# Substitutions in a minibinder against Caenorhabditis elegans EPAC-1

The target is Rap guanine nucleotide exchange factor 1 (epac-1) from Caenorhabditis elegans.

Target sequence: CGYSVMAGKAEKILEYVLETRIDALGDDISELDVFVEDFILTHDAFMPDNTVCNFLKSYYFRTPYRATRDSITDSCTEEVRCKRRVVQFVYVWCSLLRVNFFLNPVTNSFVEELFCHVIDDRKRLGGMEDILTRIGSIR

Starting minibinder sequence: DPEERIKLWEEALRLDPEDPHALWRLAVAYLGKGQHDRALDVLEKALSIDPDDPNVWWFMGFVYRHMGRLEKAAEHFERAVELAPDDEHYLKFLARVYEELGRKEEAEKLYRRARELK

Folding the sequences together gives this model.
């Protein structure tokens, strides 16, 4: 029972990080946030790297609900925002761990996978160029 | 399971006592359990193997900052900057800890340096 509760809390914490802390950084992702740093360096105790990567992948591919024709542009903007949040989080994660991010096969493999997804998504979504630049600079 | 991950990395270090990745992962595991002194002990071993690794100095600075030991954090971040003076990552960590210490003019100089490296 504690395991299930901890897993649910961990995903909510990561969702909070993406939607509040990462979003608040905006284009100035170079500013560091104590909460994000603490999560990145301590999550191993309650959320393994593969679980973090799986959640990030799920979040990356969220397709916001479309309510009306007038919300189609808003839906595409929300979809790109989810992708931006994930790439920005991974950028901070890599920036904190440096070489040790890439020596970990889980996180290293995830960056390669994410890069491919960004390339594919650029073919159908506008507003992806800054995201592509950022994920490319991680490689 | 944090206890099993510690055992895993301790076993890896038994087989290769100077594996820098295993030392890093063990330090991360100790930090996640709040065992700051043990994390620092492992990082000090990493420094005994490669004293010029700015990333290890940075990580020790991060651990001290997490402990609230801001002056110690600054000392270790300063070493990282000394070893890699054109790395905007280390400049920004040092600048932030200077801000937390109330040394805002010094922090701003470092933020300007970091921006100029882009």
């Amino acid at each position: 029972c504690g395991y299930s509760v901890m897993a649910g809390k961990a995903e909510k914490i990561l969702e909070y990080v993406l939607e509040t802390r990462i979003d608040a950084l905006g284009d100035d992702i170079s500013e560091l946030d104590v909460f994000v740093e603490d999560f990145i360096l301590t999550h191993d105790a309650f959320m393994p790297d593969n679980t973090v990567c799986n959640f990030l992948k799920s979040y990356y591919f969220r397709t916001p609900y479309r309510a009306t024709r007038d919300s189609i542009t808003d839906s595409c903007t929300e979809e790109v925002r989810c992708k931006r949040r994930v790439v920005q989080f991974v950028y901070v994660w890599c920036s904190l761990l440096r070489v040790n991010f890439f020596l970990n096969p889980v996180t290293n493999s995830f960056v390669e996978e994410l890069f491919c997804h960004v390339i594919d998504d650029r073919k159908r979504l506008g507003g992806m160029e800054d995201i592509l630049t950022r994920i490319g600079s991680i490689r | 399971d944090p206890e099993e991950r510690i055992k895993l990395w301790e076993e890896a270090l038994r087989l290769d006592p100077e594996d820098p990745h295993a030392l890093w992962r063990l330090a991360v595991a100790y930090l996640g359990k709040g065992q700051h002194d043990r994390a620092l002990d492992v990082l000090e071993k990493a420094l005994s193997i490669d004293p010029d690794d700015p990333n290890v100095w940075w990580f020790m600075g991060f651990v001290y900052r997490h402990m609230g030991r801001l002056e110690k954090a600054a000392e270790h971040f300063e070493r990282a900057v000394e070893l890699a003076p054109d790395d905007e990552h280390y400049l920004k960590f040092l600048a932030r800890v200077y801000e937390e210490l109330g040394r805002k003019e010094e922090a701003e100089k470092l933020y300007r340096r970091a921006r100029e490296l882009k």

All structures and binding effects described here are computed predictions, not measurements.

1. The F62I candidate is built from the starting design and is predicted to bind neither more strongly nor more weakly. Binder Phe62, on helix 4, lies against target Glu37 and Leu41, whereas the smaller Ile62 only grazes Leu41. Elsewhere, gains such as a salt bridge from binder Arg65 to target Asp38 may offset losses at target Ser30, Ser95 and Arg98. The starting design is retained.

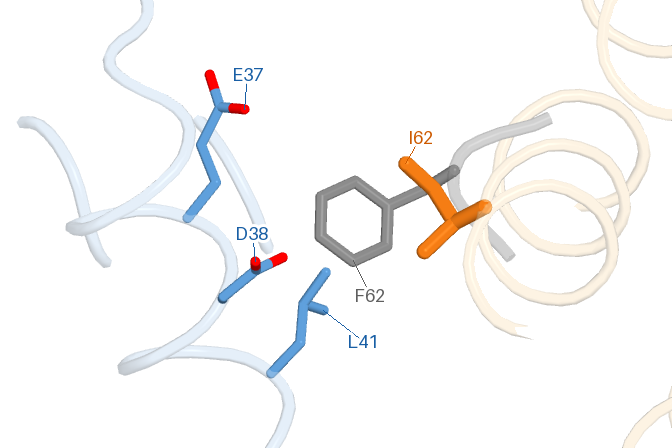
F62I with target Glu37, Asp38 and Leu41, showing the old side chain in gray, the new one in orange and target residues in blue. These views use one predicted model apiece and draw its polar contacts as dashes; the text counts only contacts that most of the models share.

2. With F62L in place, predicted binding is weaker than for the starting design. The candidate cannot be placed reliably on the target, so the fate of the packing against target Glu37 and Leu41 is unknown. The contacts do not explain why leucine fares worse than its isomer isoleucine.

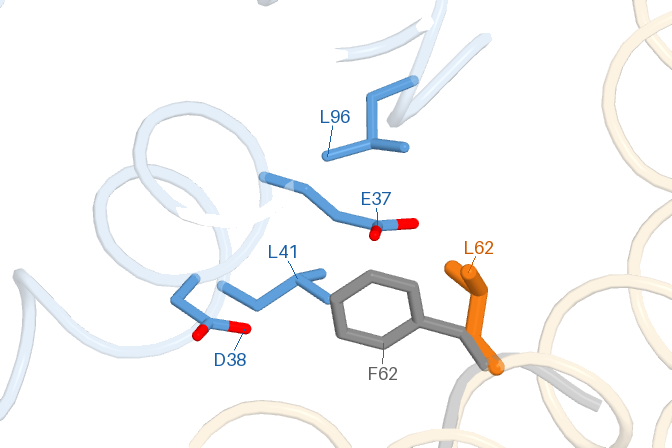
F62L with target Glu37, Asp38, Leu41 and Leu96.

3. For F62M, the prediction is a far tighter binder than the starting design. Binder Met62 keeps the contact with target Leu41 but not that with Glu37, and binder His89 leaves target Ser95. No added contact accounts for the gain, although a flexible, unbranched side chain may fit beside Leu41 better than a ring or a branched one. This candidate becomes the best design so far.

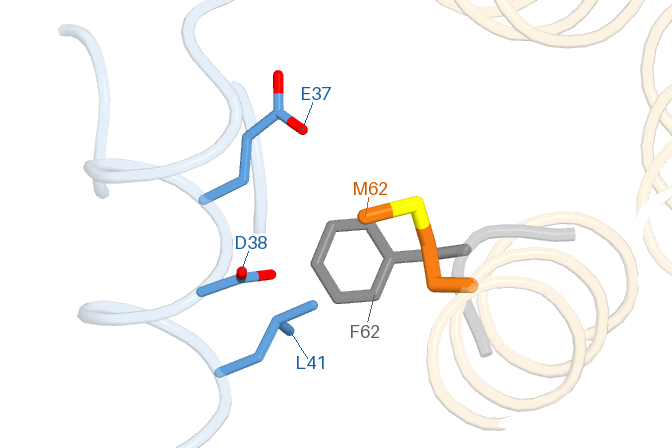
F62M with target Glu37, Asp38 and Leu41.

4. When H21Y and N55Y are added, predicted binding goes up. On binder helix 2, His21 hydrogen-bonds to target Asn100 and touches Leu103 and Asn104, while Tyr21 rests against Asn100 and Leu103. On helix 4, binder Asn55 contacts only target Arg98; Tyr55 also reaches Leu97 and hydrogen-bonds to the Leu96 backbone. Binder Met62 gains contact with target Glu37. Tyrosine's broad ring and polar tip plausibly suit this mixed surface, but neither substitution can be credited alone. Both are carried forward.

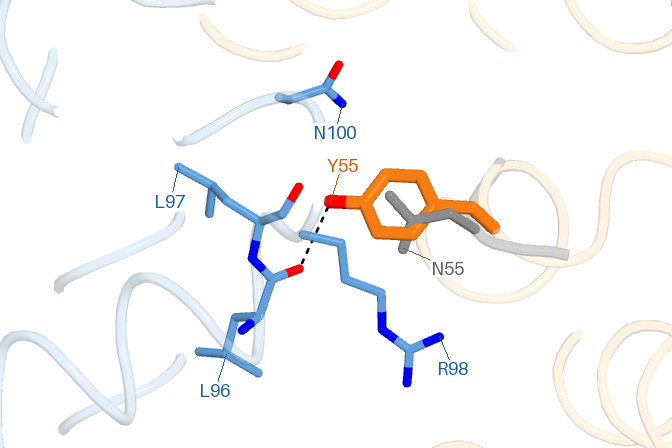
N55Y with target Leu96, Leu97, Arg98 and Asn100.

5. The candidate carrying Y21H and R65E is built from the best design so far and is predicted to be much the weaker binder. Beforehand, binder Tyr21 touches target Asn100 and Leu103, and binder Arg65, on helix 4, touches target Val34. No dependable arrangement emerges afterward. Binder Glu65 may be repelled by target Glu37 and Asp38, but its effect cannot be separated from the loss of tyrosine. Neither substitution is kept.

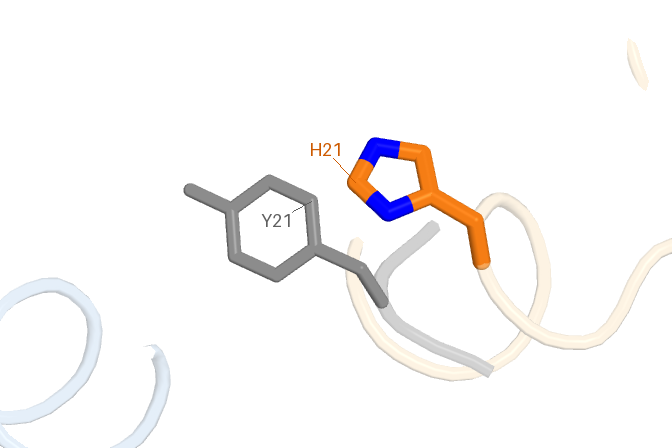
Y21H, with the previous binder laid onto the new pose and no target residue close enough to draw.

6. With R96Q in place, computed binding is far weaker than for the best design so far. Binder Arg96, on helix 6, lies along target Leu32 and Val34 and forms a salt bridge with Glu37. The new complex is too uncertain to assign contacts. Glutamine is shorter and uncharged, so the result suggests that arginine's reach, charge or both matter here. Arg96 stays.

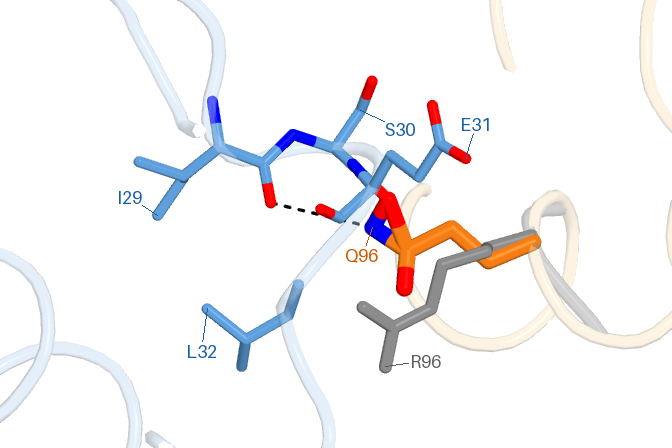
R96Q, with the previous binder laid onto the new pose, near target Ile29, Ser30, Glu31 and Leu32.

7. For R5K with Y21H, the prediction is a far looser binder than the best design so far. Binder Arg5, on helix 1, engages target Asp44 through packing, a salt bridge and a hydrogen bond to its backbone; Lys5 keeps only the salt bridge. Binder His21 still touches target Asn100 and Leu103, and hydrogen-bonds to Asn100. The binder shifts, gaining polar contacts elsewhere while its Leu31 and Met62 leave target Leu41. That lost hydrophobic packing may explain the decline, though either substitution could be responsible. Both are discarded.

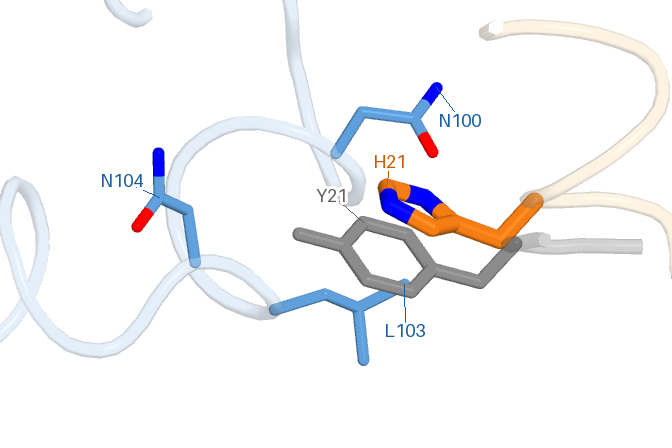
Y21H with target Asn100, Leu103 and Asn104.

8. When R5K is paired with L31F, predicted binding goes down from the best design so far. Here binder Lys5 preserves every kind of contact that Arg5 makes with target Asp44. On helix 2, binder Phe31 keeps leucine's contact with target Leu41 and adds Thr42. Other contacts appear, but binder His66 loses its hydrogen bond to target Asp38. These changes do not clearly explain the decline, and the pair is dropped.

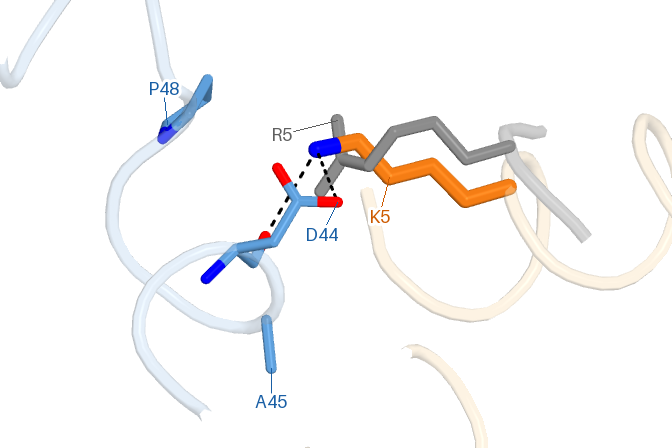
R5K with target Asp44, Ala45 and Pro48.

9. The K92F candidate, built from the best design so far, is modelled as a far weaker binder. Binder Lys92, on helix 6, hydrogen-bonds to the side chain and backbone of target Ser30 and leans on Leu32. The placement with Phe92 is unreliable. A phenyl ring cannot donate those hydrogen bonds and may be too bulky beside this target loop. Lys92 is retained.

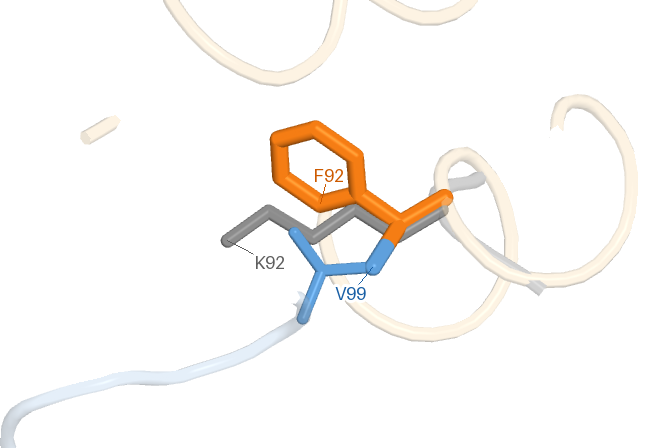
K92F, with the previous binder laid onto the new pose, near target Val99.

10. With V28R and H66R in place, predicted binding is slightly stronger than for the best design so far. Binder Val28, on helix 2, scarcely reaches target Leu41 and Asp44, whereas Arg28 hydrogen-bonds to target His43 and the Ile40 backbone. On helix 4, binder Arg66 replaces histidine's hydrogen bond and packing at target Asp38 with a salt bridge. Long, positive side chains probably suit this acidic region, although their separate contributions are unresolved. Both are carried forward.

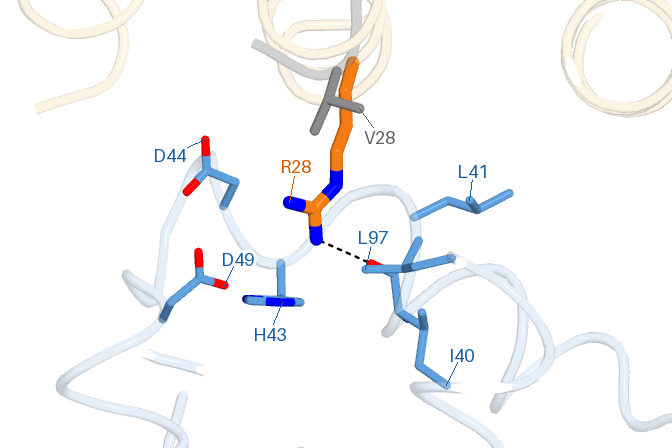
V28R with target Ile40, Leu41, His43, Asp44, Asp49 and Leu97.

11. For G32L, the expected result is a far looser binder than the best design so far. Binder Gly32, on helix 2, just brushes target Thr42 and Ala45, and the leucine candidate has no trustworthy position on the target. Glycine probably allows a close approach that leaves no room for leucine, so sparse contact need not signal a cavity. Gly32 stays.

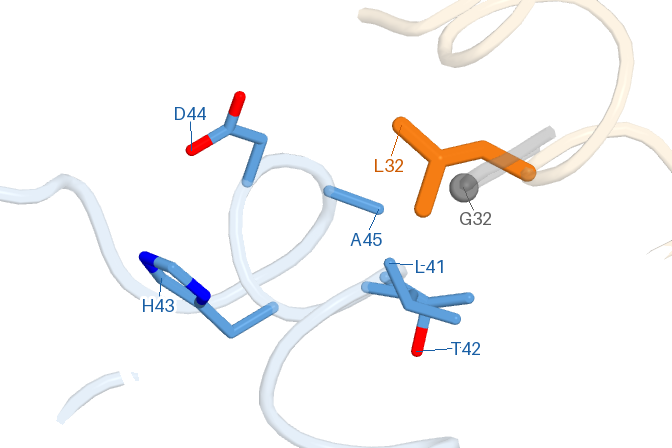
G32L with target Leu41, Thr42, His43, Asp44 and Ala45.

12. When R5L is introduced, predicted binding stays about level with the best design so far. Binder Leu5 still touches target Asp44 but lacks arginine's salt bridge and hydrogen bond. Binder Asp1 gains a backbone hydrogen bond with target Ala45, and binder Arg28 gains packing, while binder Lys92 loses contacts with target Ser30 and Leu32. The charge at position 5 appears dispensable or compensated. The substitution is not adopted.

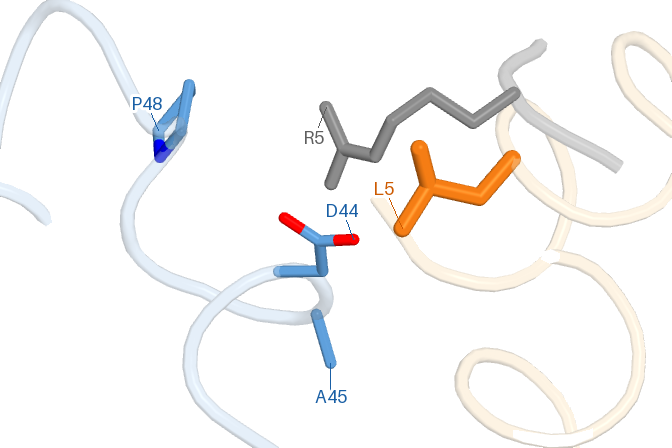
R5L with target Asp44, Ala45 and Pro48.

13. The candidate carrying R65V and R66H is built from the best design so far and is predicted to bind far more weakly. Before the change, binder Arg65 rests on target Val34 and binder Arg66 pairs with target Asp38; afterward, contacts cannot be assigned with confidence. Removing positive charge opposite an acidic helix is a plausible cause. Earlier designs tolerate His66, which casts suspicion on R65V without isolating it. Both arginines stay.

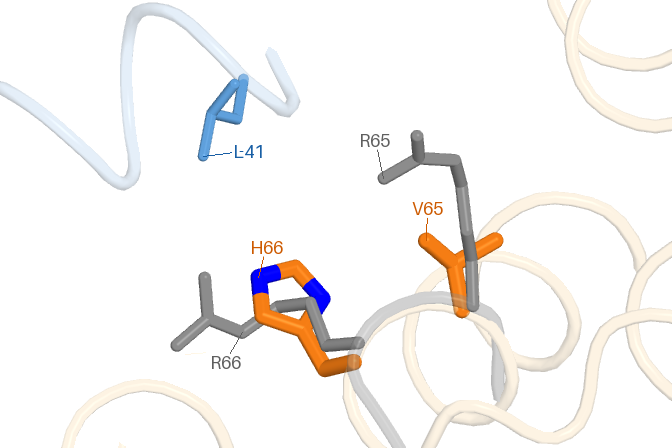
R66H and R65V, with the previous binder laid onto the new pose, near target Leu41.

14. With R5N and Y55F in place, predicted binding is about the same as for the best design so far. Binder Asn5 hydrogen-bonds to target Asp44, without arginine's salt bridge or packing. Binder Phe55 loses the hydrogen bond to the target Leu96 backbone but stays against Leu97 and Arg98 and adds Asn100. Binder Leu31 and Tyr90 gain contacts with target Thr42 and Arg98, respectively. Unless opposing effects cancel, the ring at position 55 seems to matter more than its hydroxyl. Neither substitution is adopted.

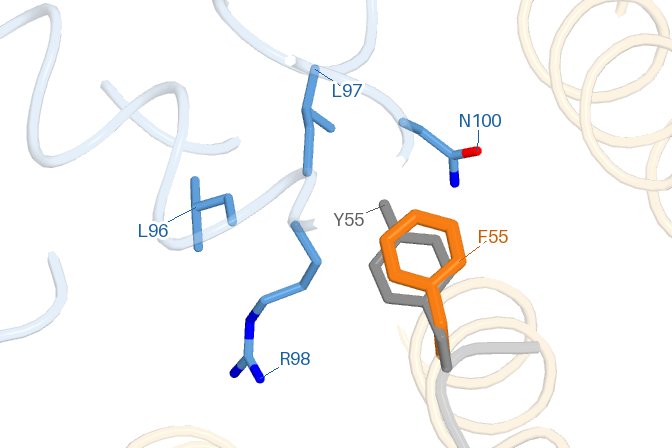
Y55F with target Leu96, Leu97, Arg98 and Asn100.

The best design overall is candidate 10, which carries H21Y, V28R, N55Y, F62M and H66R. Its interface is modelled with confidence, and it is predicted to bind far better than the starting design.

Final sequence: DPEERIKLWEEALRLDPEDPYALWRLARAYLGKGQHDRALDVLEKALSIDPDDPYVWWFMGMVYRRMGRLEKAAEHFERAVELAPDDEHYLKFLARVYEELGRKEEAEKLYRRARELK

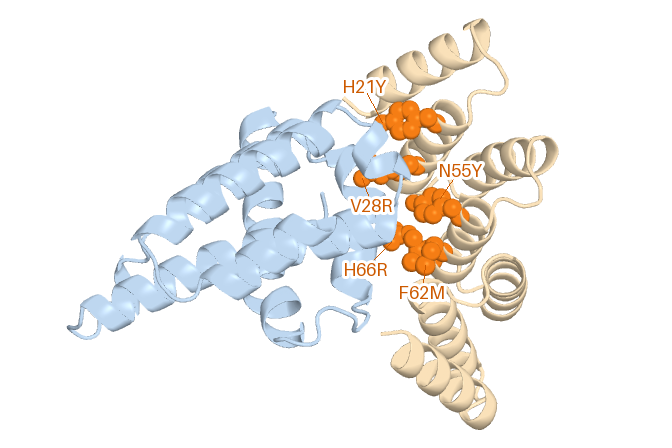
The final complex, with the target in pale blue, the binder in pale orange and side chains that differ from the start as orange spheres.

The predictions favor a hydrophobic center, with binder Trp24, Trp58, Phe59 and Phe93 covering target Leu32, Leu41, Leu96 and Leu97, although these binder positions are never varied. Methionine at binder position 62, beside target Leu41, gives the clearest single gain. Aromatic rings at binder positions 21 and 55 are favored jointly against the target stretch from Leu96 to Asn104.

Around this center, the predictions favor long, positive binder side chains: Arg96 at target Glu37, Lys92 at target Ser30, probably Arg65 near target Val34 and, slightly and as a pair, Arg28 and Arg66 at target His43 and Asp38. Binder position 5 tolerates neutral replacements. The predictions disfavor leucine at binder positions 32 and 62, glutamine at 96, phenylalanine at 92, and the tested pairs that remove Arg65 or introduce Lys5.